# Editing a helical minibinder against an acyl-CoA thioesterase

The binder covers a long surface of an acyl-CoA thioesterase from an Elusimicrobiota bacterium. Strands rich in valine and threonine form the middle, with a phenylalanine-bearing loop and a short helix toward one end and several arginines toward the other. The binder has 78 residues and lays two helices along this surface. All structures and binding effects here are computed, not measured, and may be mistaken.

Target sequence, possibly one domain of the protein: MQKPLPGRPPKISKTTLANLMLPEDANPRGKVFGGSVLKLIDNAAYVAACRHAGTANCVTVSMDKVDFKVPIEIGELVILESQVHYTGRTSIQVGVNVFAENLNSGRRRLTNSCLVTFVAVDAQGRPAPVPAVKPQTAQEKKLYHEAHQRRLQQNQ

Starting binder sequence: SDDDDDDDRYKEFWEAAKEFQKFLGQAANMIKRAKKLKSSNASDEEWKKFYEEEEELWEDFEEFQKKMPEVFRELLDD

Backbone model:
Amino acid sequence: MQKPLPGRPPKISKTTLANLMLPEDANPRGKVFGGSVLKLIDNAAYVAACRHAGTANCVTVSMDKVDFKVPIEIGELVILESQVHYTGRTSIQVGVNVFAENLNSGRRRLTNSCLVTFVAVDAQGRPAPVPAVKPQTAQEKKLYHEAHQRRLQQNQ
Amino acid sequence: SDDDDDDDRYKEFWEAAKEFQKFLGQAANMIKRAKKLKSSNASDEEWKKFYEEEEELWEDFEEFQKKMPEVFRELLDD
Repeated sequence: MQKPLPGRPPKISKTTLANLMLPEDANPRGKVFGGSVLKLIDNAAYVAACRHAGTANCVTVSMDKVDFKVPIEIGELVILESQVHYTGRTSIQVGVNVFAENLNSGRRRLTNSCLVTFVAVDAQGRPAPVPAVKPQTAQEKKLYHEAHQRRLQQNQ
Repeated sequence: SDDDDDDDRYKEFWEAAKEFQKFLGQAANMIKRAKKLKSSNASDEEWKKFYEEEEELWEDFEEFQKKMPEVFRELLDD
């Protein structure tokens, strides 16, 4: 399989968002709804995809490896770190790490490590080519390989 | 516009994108409904129904994710 070249390094897409979880985001037991976290994940991934593609015309088409059962509580700070891991011809796979920070202790725990797939579109809404991602570091190459392998498993 | 365009091959892509946005909308509506249940001091039975519907939403989301590879294999990714 031939990859598009030349490309953009993953660091161009790096994005950090943070959101304080409020009572409106949670059930009566004080646990944040998975849907609130899903929206934040989509937002953080969208910014990374658009930074990579150089356009705001990216459309979310799938999300994988989200664990809706990991508890996040009212009053915790949710921190989302996103970066492009892999690109196809028109598609962009963004990795998102989601942390919950306890504001009393300052400790953070990883709650989700997920992949979000976008497609770039032109003015007519048709899928359009994206710049290839060009991993630079060993870790970026590992993430690229892992995202590619995950994509192949989904095609089975 | 789509009605002036002979682009049937992209319909499955847009349907998948719209379906994902529908899941986001449903998740947001569950949050709004939970607020109403809280403010009305809803019964245990009403909360049980809410949690069952939430579980169904996540099951539907998992099923949606399984069908995406066929759309993208043909259209988007080489």

Each candidate makes one edit to the current lead, which is initially the starting design.

1. F20H, in the first helix, leaves predicted affinity about the same. The binder's F20 rests against the target's T60 and M63, and histidine keeps these neighbours while adding S62. A smaller, more polar ring seems acceptable beside these hydroxyl-bearing residues. The edit is not kept.

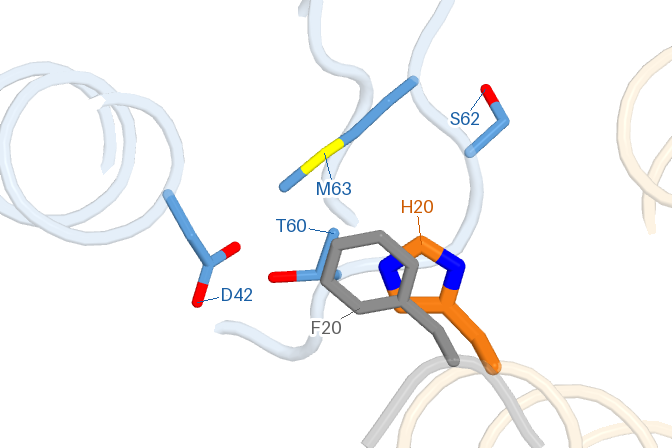
F20H beside the target's D42, T60, S62 and M63, with the old side chain in gray, the new one in orange and target residues in blue. Here and below, any dashes link polar atoms that lie close in one sampled model; the description keeps to bonds found in a majority of the models.

2. With F13R, also in the first helix, predicted affinity falls. The binder's F13 sits in a nonpolar patch formed by the target's V61, V119, V121 and P127, and the arginine variant cannot be placed on the target with confidence. Burying a charge among these side chains is probably costly, so phenylalanine stays.

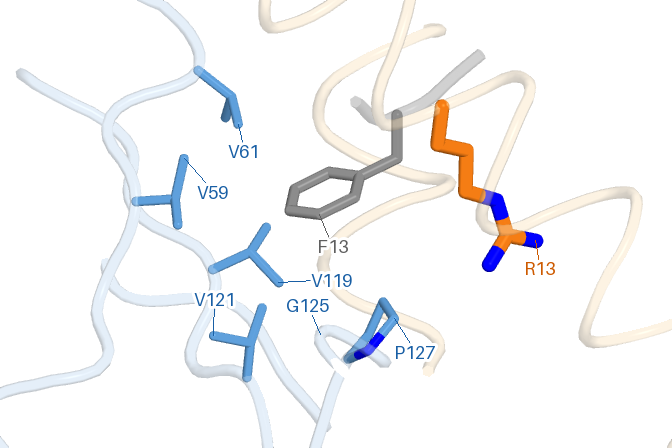
F13R laid onto the earlier design's pose, with the target's V59, V61, V119, V121, G125 and P127.

3. D6R brings no appreciable change in predicted affinity. Near the binder's N-terminus, neither aspartate nor arginine holds a lasting contact with the target, which likely explains why reversing the charge matters so little. D6 remains.

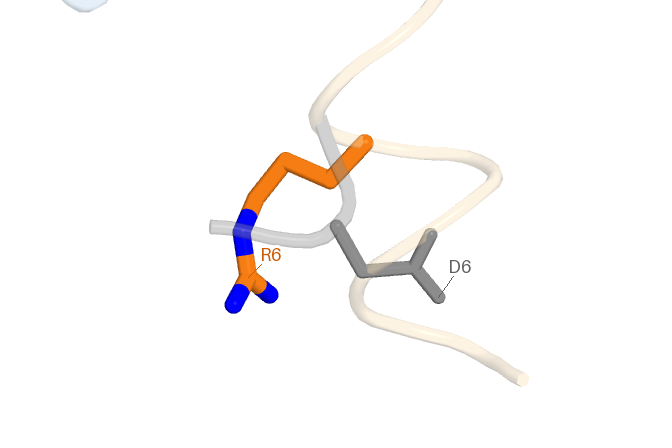
D6R with the old binder laid onto the new pose and no target residue close enough to draw.

4. L76Y, in the C-terminal tail, leaves predicted affinity level. Like leucine, tyrosine lies against the target's V119, and it adds a hydrogen bond from its backbone to the target's R151. That bond needs no aromatic ring, and the extra bulk brings no evident benefit. The edit is set aside.

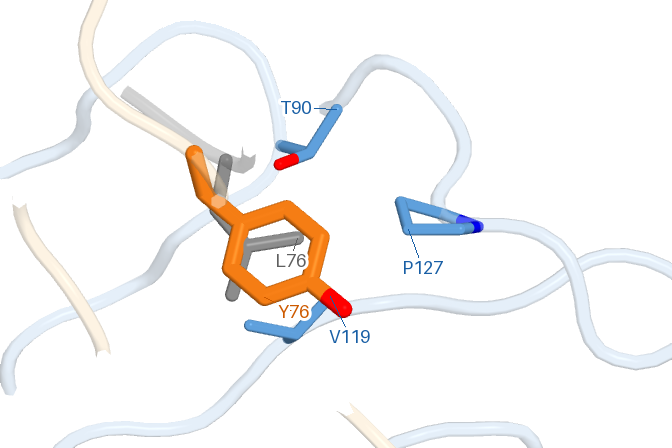
L76Y beside the target's T90, V119 and P127.

5. A17M, in the first helix, is expected to reduce affinity. The binder's alanine only grazes the target's V59, T60 and V61. Methionine presses against V59, while the binder's W14 loses its own contact with that valine. The longer side chain may crowd a space that suits a small one, and A17 is retained.

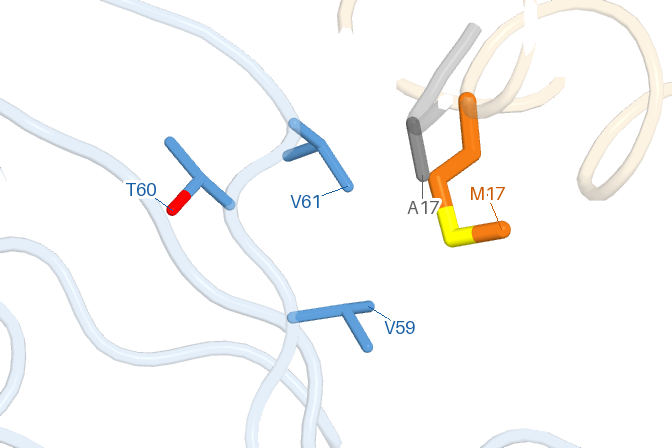
A17M beside the target's V59, T60 and V61.

6. Predicted affinity holds steady with F20L. Leucine keeps the contact with the target's T60 and trades M63 for V61 and S62. Together with the histidine variant, this suggests that position 20 accepts several fairly large side chains and need not be aromatic. The current lead keeps F20.

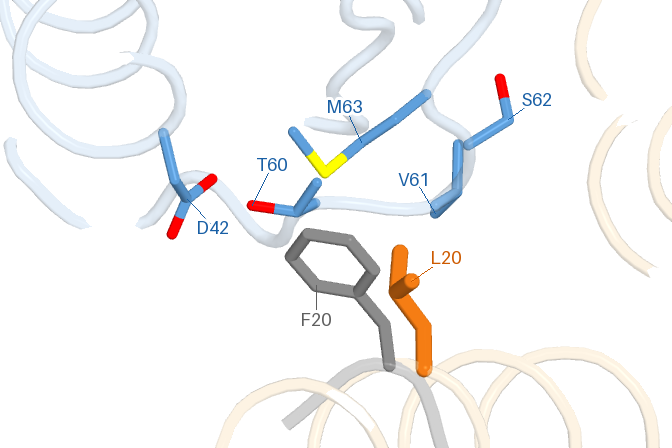
F20L beside the target's D42, T60, V61, S62 and M63.

7. F64W, in the second helix, has little effect on predicted affinity. The binder's phenylalanine just brushes the target's V61, whereas tryptophan spreads over V61, S62 and M63. Meanwhile, the salt bridge from the binder's D7 to the target's R126 disappears. The changes may offset each other, and the edit is not adopted.

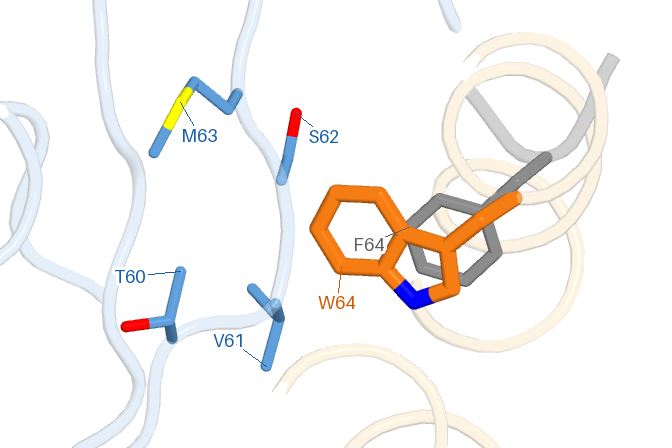
F64W beside the target's T60, V61, S62 and M63.

8. F72Y, later in the second helix, leaves predicted affinity essentially unchanged. The ring still meets the target's V61 and now also reaches T117. The added hydroxyl forms no hydrogen bond with the target, so it appears tolerated without contributing much. F72 stays.

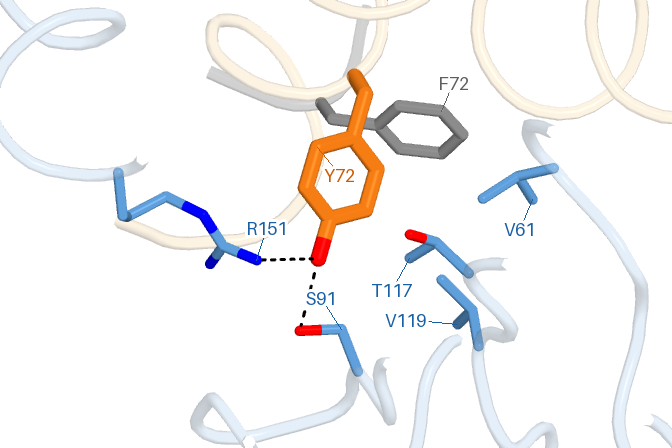
F72Y beside the target's V61, S91, T117, V119 and R151.

9. With I31E, in the first helix, predicted affinity increases. The binder's isoleucine lies against the target's F33 and S36. Glutamate keeps the F33 contact and hydrogen-bonds to both the side chain and backbone of S36. Its carboxylate plausibly suits this spot near the start of a target helix, where backbone NH groups are often free. The binder's Q65 also gains bonds to the backbone of the target's K65 and V66. This candidate becomes the current lead.

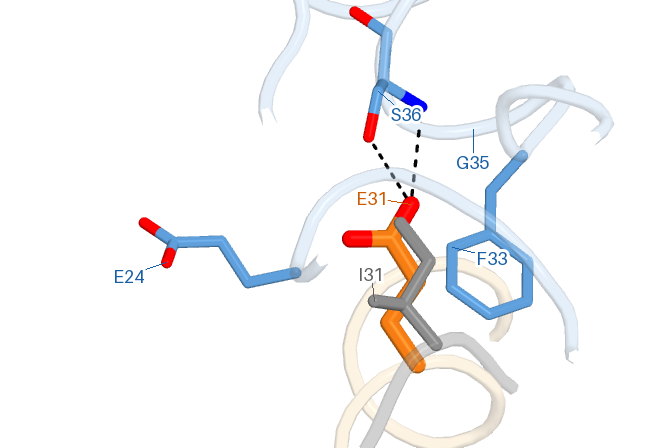
I31E beside the target's E24, F33, G35 and S36.

10. L76K gives a predicted gain. In the current lead, the binder's L76 contacts the target's S91, T117 and R151. With lysine, the binder settles into a different position and residue 76 makes only a backbone hydrogen bond to the target's R89. The binder's A16 and F23 pick up the target's V61 and L38, respectively, although other contacts are lost. The benefit may come from this rearrangement, since the lysine side chain has no clear target partner. The current lead now carries I31E and L76K.

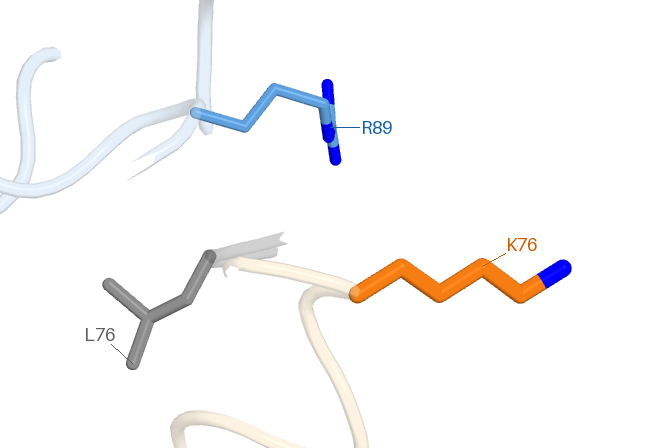
L76K with the old binder laid onto the new pose, beside the target's R89.

11. P69S, in the second helix, causes a large predicted loss. The binder's proline touches the target's Q154, while serine instead hydrogen-bonds to the target's D64. More distant contacts also go, including the bond from the binder's Y51 to the target's N27. Proline restricts the backbone and often bends a helix, so it may set a shape that the interface depends on. P69 is retained.

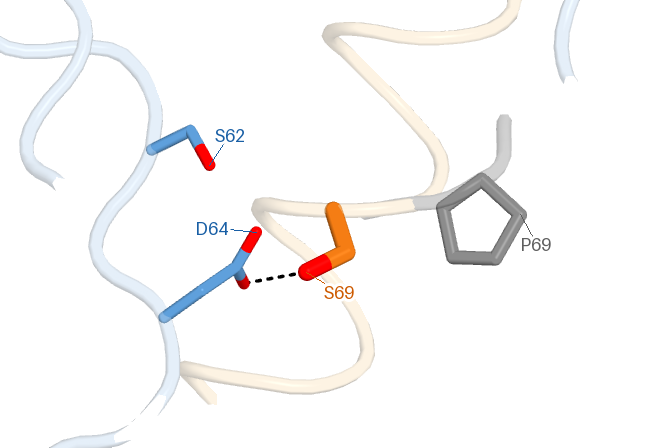
P69S with the old binder laid onto the new pose, beside the target's S62 and D64.

12. D6E makes little difference to predicted affinity. The binder's aspartate is now just within reach of the target's R126, but the longer glutamate finds no stable partner. As with arginine earlier, position 6 seems too peripheral to matter, and the edit is dropped.

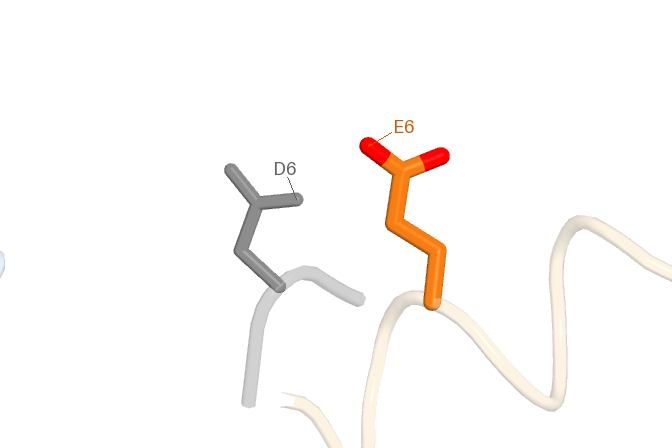
D6E with the old binder laid onto the new pose and no target residue near enough to show.

13. After A28D, in the first helix, predicted affinity is about the same. The binder's alanine has no persistent target contact, whereas aspartate forms a salt bridge with the target's K39. Such a pair may only repay the cost of taking both charges partly out of water. The current lead is unchanged.

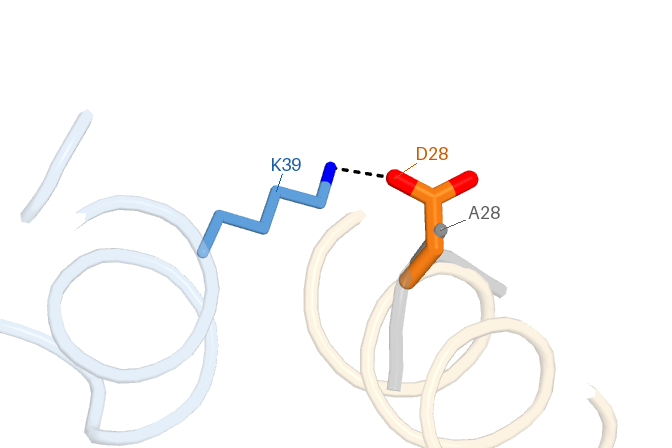
A28D beside the target's K39.

14. Predicted affinity decreases with D78Q, at the C-terminus. The binder's aspartate forms a salt bridge with the target's R151 and a hydrogen bond with Y86. Neutral glutamine gives these up for a hydrogen bond to the target's R89, and the binder moves. The negative charge probably helps anchor the tail, so D78 stays.

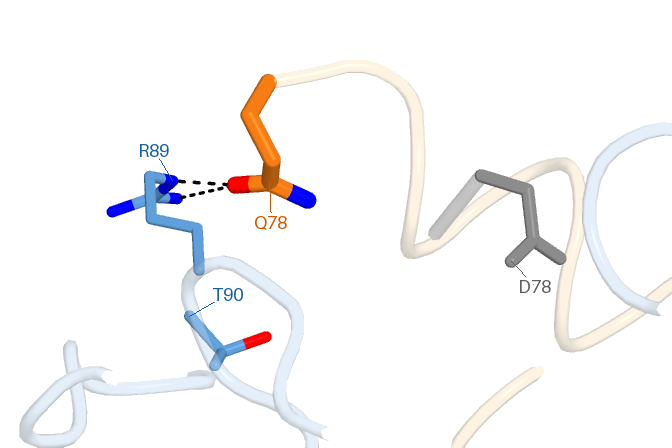
D78Q with the old binder laid onto the new pose, beside the target's R89 and T90.

15. L75A, at the end of the second helix, brings a predicted loss. The binder's leucine nestles against the target's V119 and P127, and its backbone bonds to R89. Alanine sustains none of these contacts, and the binder is displaced. A methyl group is likely too short to reach the nonpolar patch that L75 shares with the binder's F13. Leucine is kept.

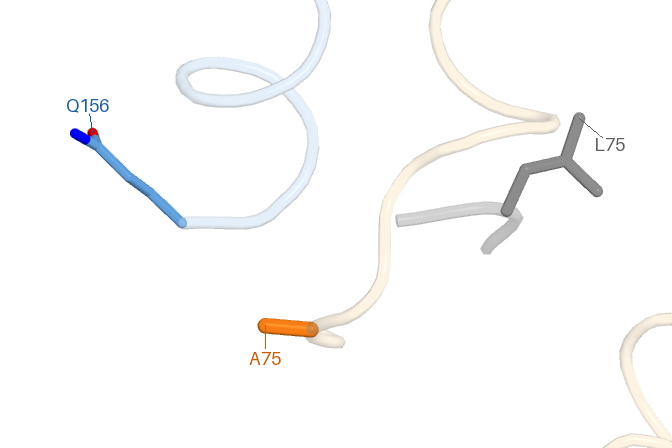
L75A with the old binder laid onto the new pose, beside the target's Q156.

16. Y10N, early in the first helix, is expected to reduce affinity. The binder's tyrosine lies against the target's R126 and P127, which asparagine scarcely reaches. A broad ring can cover proline and arginine side chains, and a short amide presumably cannot replace that surface. Y10 remains.

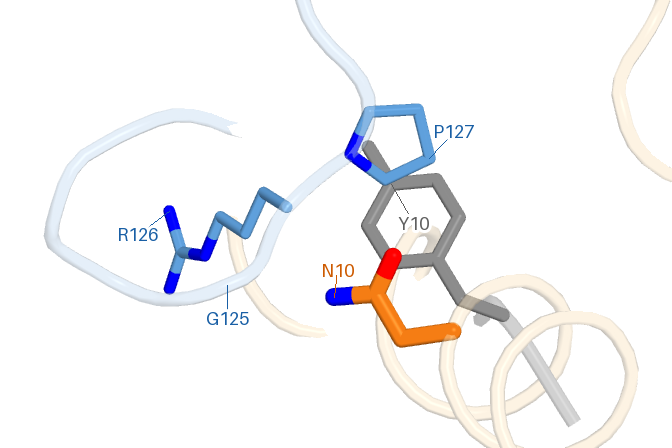
Y10N beside the target's G125, R126 and P127.

17. With R73I, in the second helix, predicted affinity falls sharply. The binder's arginine has only a glancing contact with the target's N155, and isoleucine has no consistent contact. The binder changes position, and its F23 and W47 lose the target's L38 and N27, respectively. The contacts at position 73 do not explain so large an effect. The edit is discarded.

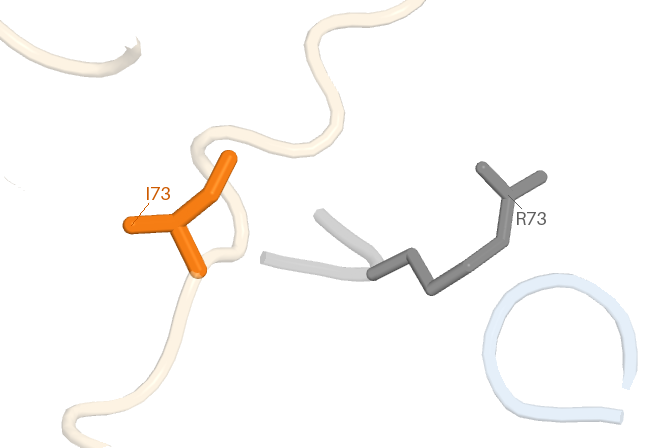
R73I with the old binder laid onto the new pose and no target residue close enough to draw.

18. K76E produces a large predicted loss. Where the binder's lysine makes just its backbone bond to the target's R89, glutamate lies against G88 and R89 and hydrogen-bonds to S91 and the backbone of R89. In the current lead, however, the binder's D77 already uses these partners. A further acid may compete with it and disturb the tail, a problem that leucine, tyrosine and lysine would not pose. K76 stays.

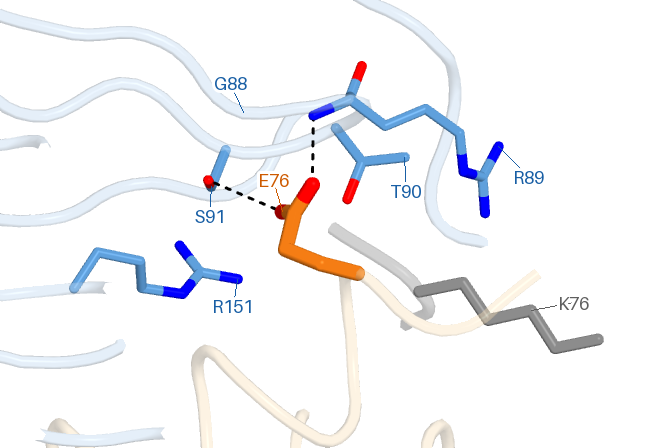
K76E beside the target's G88, R89, T90, S91 and R151.

The best design overall is candidate 10, which combines I31E and L76K. Its predicted affinity is far higher than that of the starting design, and its interface is modelled with confidence.

Final binder sequence: SDDDDDDDRYKEFWEAAKEFQKFLGQAANMEKRAKKLKSSNASDEEWKKFYEEEEELWEDFEEFQKKMPEVFRELKDD

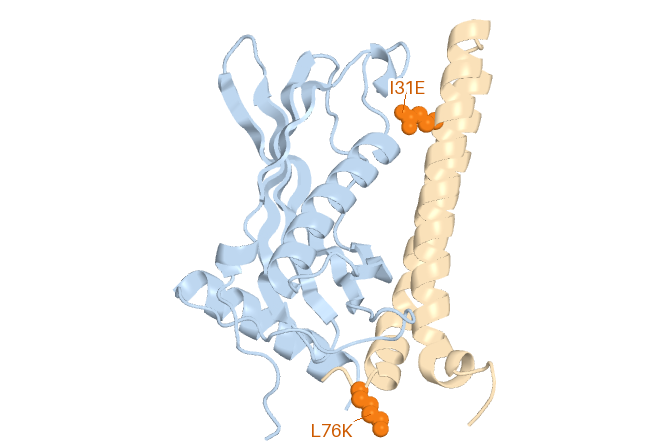
The whole final complex, with the target in pale blue, the binder in pale orange and the side chains that differ from the start as orange spheres.

Against this target, the predictions favor a nonpolar centre with polar anchors at either end. Binder positions 13 and 75 need substantial hydrophobic side chains for the patch around the target's V119 and P127. A ring at 10 covers the target's R126 and P127, while a small residue suits 17. Binder positions 20, 64 and 72 accept the alternatives tried without a predicted gain. The binder's W47, F50, W58 and F61 extend the modelled interface over the target's F33, L38, M63 and F68, although none is tested by an edit.

At one end, the predictions favor glutamate at binder position 31, bonded to the target's S36. At the other, they favor lysine at 76 and aspartate at 78, which joins the untested D77 in pairing with the target's R151. They also favor keeping the binder's P69 and R73, despite their modest contacts. The changes to avoid are a buried charge at 13, a long side chain at 17, shorter side chains at 10 or 75, another acid at 76 and loss of the side-chain charge at 78.